The target is the antitoxin SocA-like Panacea domain-containing protein from Erysipelotrichales.

Target sequence: MEIVMGNSIIGVMLMKLERVISVNADITDVANWFLLKEDMSHKKIQKLCYYAEAWSETLLDAPICKNNEFQAWIHGPVNLKLWNIYKDYGWSLIHLQCTKSEEDSLFSKFSDSQLEILNSVWHSYGAYSADTLEAQTHSETPWQEQRGNLQMFAPCSKVISVETMKRYYGEIADEQS

Starting minibinder sequence: MSFLEAVLALQEEFLEENKDNPERAEKSQEIMLEAVQAEKENADKETIDQILQAFEDLYMEIKQEDKQ

Structure prediction before any mutation:
Amino acid sequence: MEIVMGNSIIGVMLMKLERVISVNADITDVANWFLLKEDMSHKKIQKLCYYAEAWSETLLDAPICKNNEFQAWIHGPVNLKLWNIYKDYGWSLIHLQCTKSEEDSLFSKFSDSQLEILNSVWHSYGAYSADTLEAQTHSETPWQEQRGNLQMFAPCSKVISVETMKRYYGEIADEQS
Amino acid sequence: MSFLEAVLALQEEFLEENKDNPERAEKSQEIMLEAVQAEKENADKETIDQILQAFEDLYMEIKQEDKQ
Repeated sequence: MEIVMGNSIIGVMLMKLERVISVNADITDVANWFLLKEDMSHKKIQKLCYYAEAWSETLLDAPICKNNEFQAWIHGPVNLKLWNIYKDYGWSLIHLQCTKSEEDSLFSKFSDSQLEILNSVWHSYGAYSADTLEAQTHSETPWQEQRGNLQMFAPCSKVISVETMKRYYGEIADEQS
Repeated sequence: MSFLEAVLALQEEFLEENKDNPERAEKSQEIMLEAVQAEKENADKETIDQILQAFEDLYMEIKQEDKQ
């Protein structure tokens, strides 16, 4: 099973033009951006946020947010800050309550190129279930590299390498060019 | 290795590392009892995944606490 990031030439060109980008958002702003699209589980939020960070590092050579580290957990990449916020939801869907003013404030934390990353991640990955996204991350080098020879159910808190993200997802992006 | 065998191996390591903390041992035992019942009932993948997530959450909570 393989989910492929879809980008147009114009989108890639715009991203290159904005390479030196201030990082104003936190990982929670990335999560909230996705929750404005629909209610979803904690696992799904973690995977979408992971792909937003991974593709930002790959295409913009910059993180999409502060607090952007993901660890190679059993169920795929996990950000600790998001985990602490959402762990008590269990498997329940998370609903963001947000005024229009709060929504406008959220969007203002992202550059045009960062919003293009978020939109592209949503359009490429957003329709898949949390379990499908987990399986996708299990098949990819960045998560696998940190797991090494660990048993299938062994816990792991190693941080997924940005360098490996860039190499792995960069090859996918080049194949699309 | 079966689901129950994997969970038992993880619990044994967990209990040795937390032998001086009975609250942590109790939480681990509660999850282990769920794993035993799930195996006995031939529980579906969703139930097994939930039990594994509970172990993972407990492990990471303790690692955070010990880091403090």

All structures and effects described here come from computation, not from experiment.

The binder's Q37, in helix 2, makes no steady target contact, while its M60, in helix 3, packs against the target's W73, W83, C156 and S157. Might the Q37->E/M60->F mutant be expected to bind more poorly?

No, it should bind better, and it becomes the parent sequence. F60 keeps those partners and adds the target's P155, although the binder's Q53 and E56 lose hydrogen bonds to the target's H75. An aromatic ring plausibly suits this tryptophan-lined patch. E37 remains out of contact, but neither edit is tested alone.

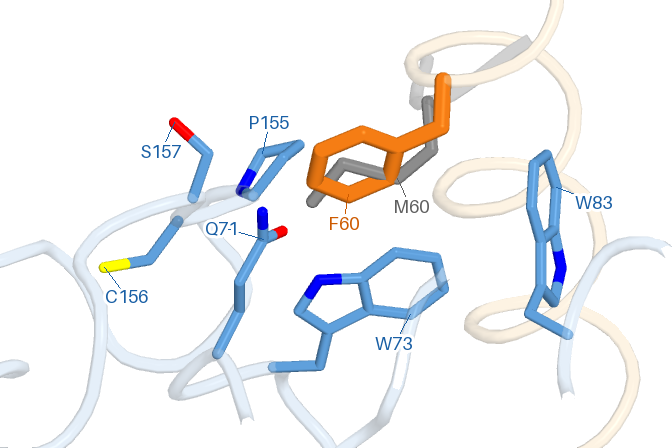
M60->F beside the target's W73, W83, P155, C156 and S157, with the old side chain gray, the new one orange and target residues blue. Only one of the repeated predictions is pictured each time, with dashes for its possible hydrogen bonds; the description keeps to bonds found in a majority of the models.

In the binder's helix 3, Y59 rests on the target's P155, F60 fills the tryptophan patch and E61 lies against the target's W83. Does Y59->I/F60->W/E61->Y strengthen the binder's hold?

No, predicted binding gets far weaker, and the mutant cannot be placed with confidence. Tryptophan may be too bulky at position 60, or the Y59 ring may be missed; three simultaneous edits leave the cause open.

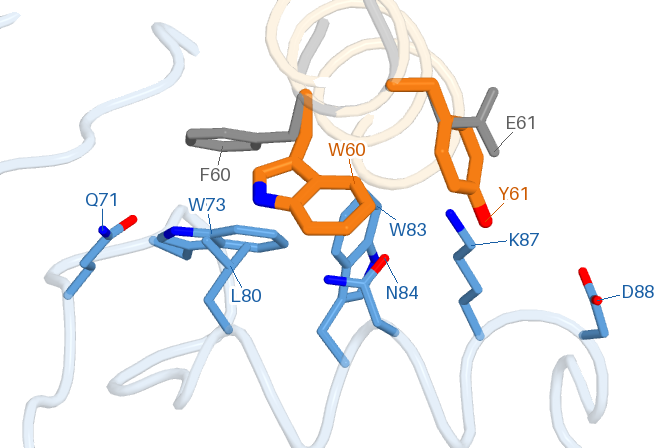
F60->W and E61->Y, overlaid on the parent's pose, near the target's W73, W83, N84 and K87.

The binder's Q11, in helix 1, has no lasting contact. Its E56, in helix 3, packs against the target's W73 and I74 and hydrogen-bonds to the I74 backbone. What happens to affinity with Q11->H/E56->Q?

Predicted affinity falls. H11 gains no partner. Q56 keeps the packing and reaches the target's P155, but its hydrogen bond moves to the target's C156 backbone, and the binder's Q64 loses its bond to the target's N84. The I74 backbone may prefer a carboxylate as its partner.

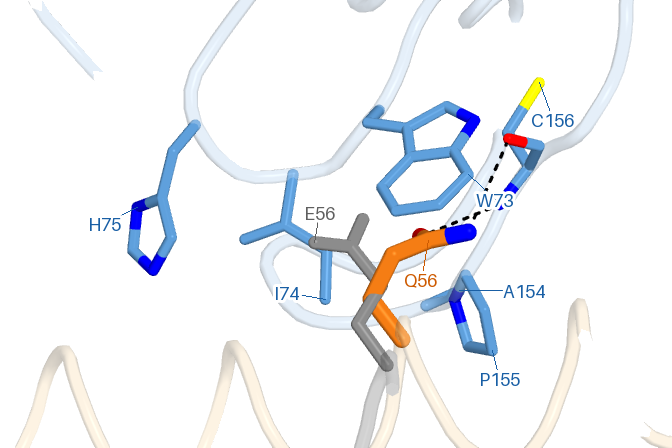
E56->Q among the target's W73, I74, P155 and C156.

The binder's L10, in helix 1, leans on the target's F153 and A154, next to where the binder's Y59 meets the target's P155. Relative to the parent sequence, would L10->V/Y59->G raise or lower binding?

Lower it sharply, according to the prediction, which finds no reliable binding arrangement. Both edits remove hydrophobic surface facing one target loop, and glycine may also loosen helix 3.

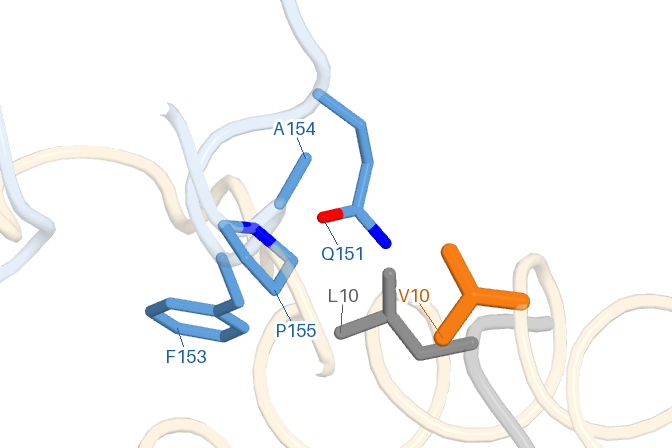
L10->V, overlaid on the parent's pose, near the target's F153, A154 and P155.

The binder's D49, in helix 3, packs against the target's H75 and bonds to it through a backbone hydrogen bond, but sits near the target's similarly charged D131 and E134. Does D49->N sacrifice binding strength?

Yes, a great deal of predicted strength is sacrificed, and the binder's placement becomes uncertain. Removing a repulsive charge might seem helpful, so the contacts do not explain this result.

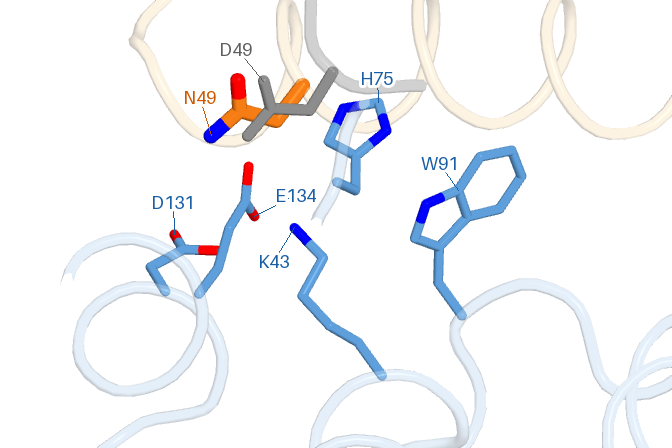
D49->N near the target's K43, H75, W91, D131 and E134.

The binder's Y59 has just one partner, the target's P155. How does Y59->M alone change binding?

It severely erodes predicted binding, leaving no dependable model of the complex. Aromatic rings stack well on proline, and flexible methionine probably cannot stand in. The same reasoning fits the mutants carrying isoleucine or glycine here.

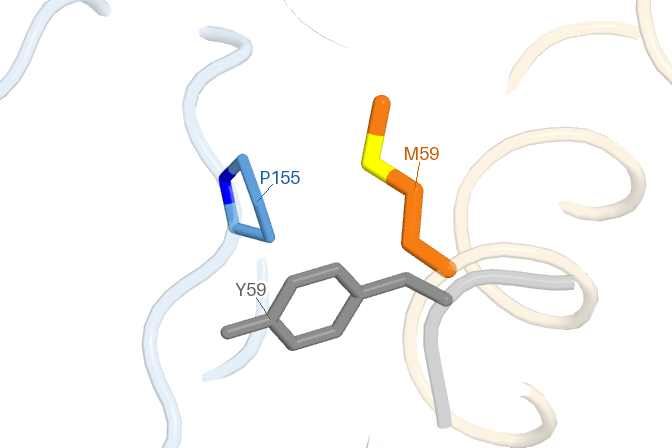
Y59->M beside the target's P155.

The binder's L8, in helix 1, does not consistently touch the target. Might the L8->K mutant be expected to bind more poorly?

No, it should bind better, and K8 joins the parent sequence. The lysine is also out of contact, so the interface offers no explanation. A charged side chain may simply suit this part of the binder's surface.

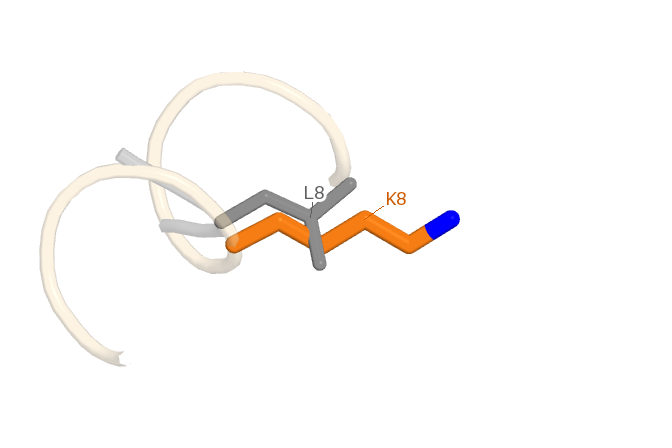
L8->K, with no target residue close enough to draw.

The binder's E23, in helix 2, has no steady target partner either. Does E23->N strengthen the binder's hold?

No, predicted binding stays roughly where it was, and the edit is not kept. N23 makes no regular contact. Elsewhere, the binder's Q29 reaches the target's P155 while its A6 and L10 leave the target's F153, changes that may roughly cancel.

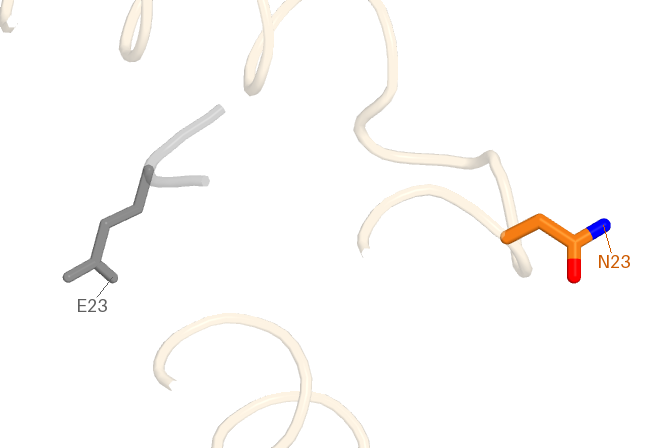
E23->N, with the old binder overlaid on the new pose and no target residue near enough to show.

The binder's M32, also in helix 2, lacks a stable target contact. What happens to affinity when M32->R is introduced?

Predicted affinity falls. R32 finds no partner, so contacts do not account for the drop. Arginine might disturb packing among the binder's own helices.

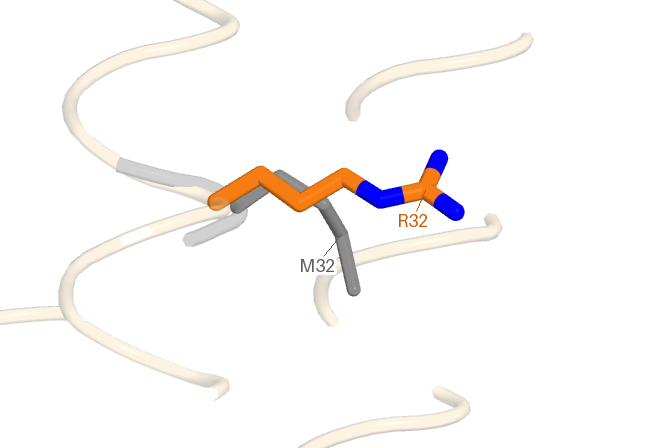
M32->R, with no target residue in drawing range.

The binder's A9 in helix 1 and I31 in helix 2 make no steady contacts, while its L52 in helix 3 packs against the target's F153. Would A9->E/I31->L/L52->T raise or lower binding relative to the parent sequence?

Raise it, the prediction suggests, and all three edits carry forward. T52 still meets the target's F153 and adds a hydrogen bond to its H75. E9 grazes the target's Q151, L31 stays clear, and the binder's F3 and L10 gain packing on the target's F153 and Q151, respectively. Threonine's methyl and hydroxyl may suit a spot between a greasy ring and a polar one, though its share of the gain is unknown.

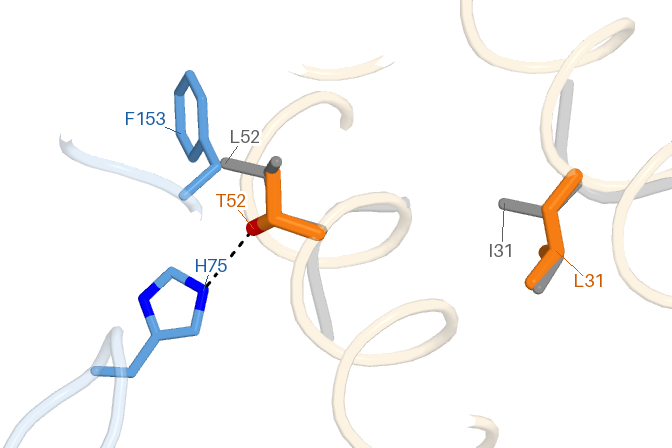
L52->T and I31->L, with the target's H75 and F153.

The binder's A6, in helix 1, packs on the target's F153 and has a backbone hydrogen bond with its Q151. In helix 3, the binder's Q50 lies on the target's W91, and F60 touches the target's W73, W83, P155 and S157. Does A6->G/Q50->R/F60->I sacrifice binding strength?

Yes, predicted strength is lost. R50 still lies on the target's W91, but G6 keeps only the backbone bond and I60 only the two tryptophans. The binder's T52 and Q64 also lose their hydrogen bonds. The smaller side chains probably leave the interface underfilled.

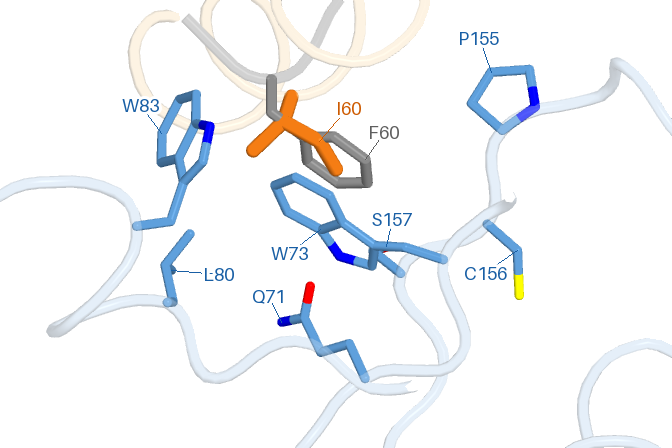
F60->I near the target's W73, W83, P155 and S157.

The binder's F3, in helix 1, rests against the target's F153, while its I48, in helix 3, has no regular partner. How does F3->R/I48->Q change binding?

It leaves predicted binding about as is, and the parent sequence stays. R3 loses contact, Q48 just brushes the target's F153, and the binder shifts. Its M32 and L33 now cover that ring, perhaps compensating for what helix 1 gives up.

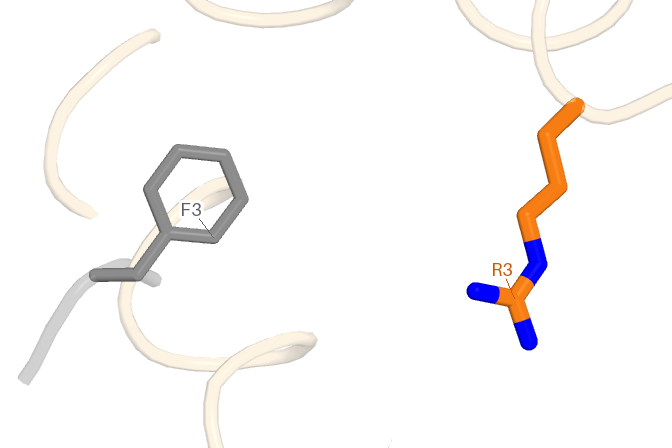
F3->R, with the old binder overlaid on the new pose and no target residue close enough to show.

The binder's E56 packs on the target's W73 and I74 and bonds to the I74 backbone, while its Q64, farther along helix 3, hydrogen-bonds to the target's N84. Might the E56->R/Q64->I mutant be expected to bind more poorly?

Yes, far poorer binding is expected, with no trustworthy placement. Arginine cannot accept a hydrogen bond as glutamate does, and isoleucine's side chain forms none, so either edit could remove a polar anchor.

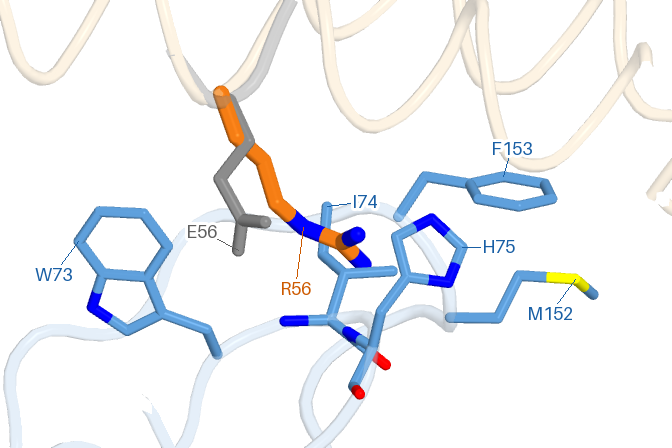
E56->R, overlaid on the parent's pose, near the target's W73, I74 and H75.

The binder's F3 and T52 both touch the target's F153, and T52 also hydrogen-bonds to the target's H75. Does F3->Q/T52->I strengthen the binder's hold?

No, predicted binding gets much weaker. Both new residues still touch the target's F153, and I52 adds its I74, but the H75 bond disappears and the binder's L10 slips from the target's F153 toward P155. Since an earlier mutant tolerates losing F3, the missing hydroxyl is a reasonable but unproven suspect.

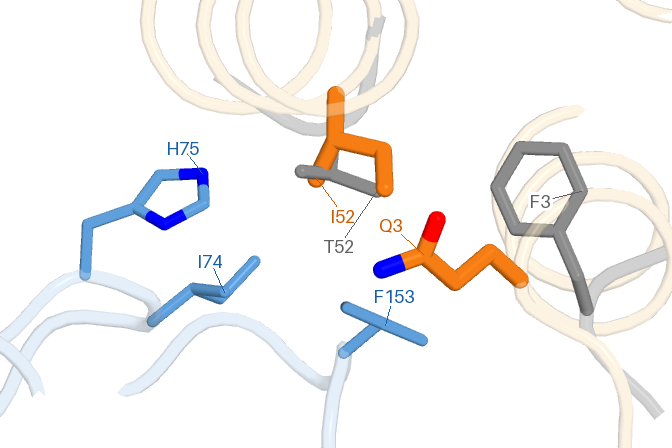
T52->I and F3->Q, with the target's I74, H75 and F153.

The binder's F3 packs on the target's F153, and its D49 lies against the target's H75, close to the acidic D131 and E134. What happens to affinity with F3->W/D49->F?

Predicted affinity rises, making this mutant the parent sequence. W3 stays on the target's F153, while F49 packs against the target's K43, H75 and W91. The binder's K45 gains a salt bridge to the target's D131 and its Q50 a hydrogen bond to the target's W91, although A6 and L10 of the binder lose the target's Q151. Given the asparagine result, added ring packing at position 49 is a likelier reason than charge removal alone, and W3 may contribute too.

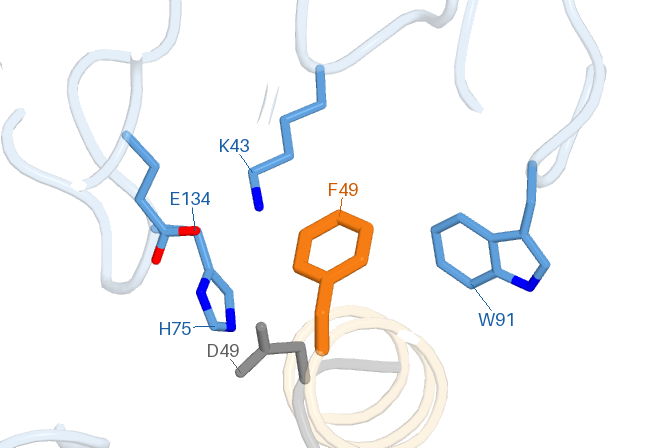
D49->F among the target's K43, H75, W91 and E134.

In helix 3, the binder's Q53 packs against the target's H75 and W91, and E56 holds the target's W73 and I74, including the backbone bond. Would Q53->T/E56->I raise or lower binding relative to the parent sequence?

Lower it greatly, by prediction, with no convincing bound arrangement. Both replacements are shorter and branch near the backbone, which may cost reach and helix stability. Isoleucine also cannot supply the hydrogen bond.

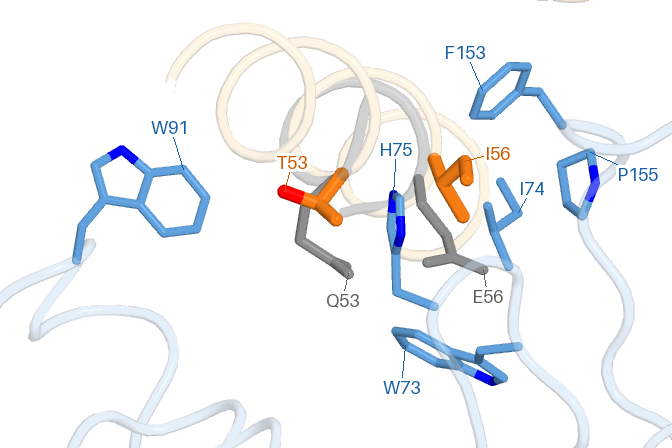
E56->I and Q53->T, overlaid on the parent's pose, near the target's W73, I74, H75 and W91.

The best design carries F3->W/L8->K/A9->E/I31->L/Q37->E/D49->F/L52->T/M60->F. It has a confidently modelled interface and is predicted to bind far better than the start.

Final sequence: MSWLEAVKELQEEFLEENKDNPERAEKSQELMLEAVEAEKENADKETIFQITQAFEDLYFEIKQEDKQ

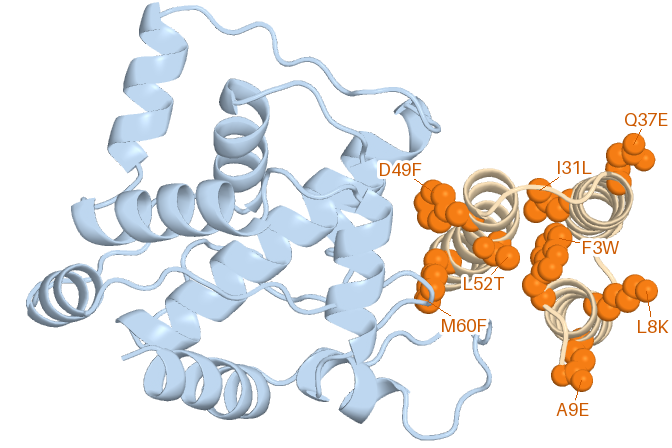
The final complex, with the target pale blue, the binder pale orange and side chains that differ from the start as orange spheres.

What does this target want from a binder?

The predictions favor an interface carried by helix 3, with three aromatic side chains: F49 against the target's K43, H75 and W91, Y59 on its P155, and F60 against its W73 and W83. They also favor a small hydroxyl-bearing residue at binder position 52 for the target's H75 and glutamate at 56 for the target's I74 backbone. Around these, the binder's K45 and E61 pair with the target's D131 and K87, its Q50 and Q53 lie on the target's W91, and its D57 and Q64 bond to the target's W83 and N84. Helix 1 adds hydrophobic cover for the target's F153 and P155 through W3, A6 and L10.

The predictions argue against giving up the ring at binder position 59, or placing asparagine at 49 or arginine at 32. They also disfavor replacing E56, T52 or F60, though that evidence comes only from mutants with several edits.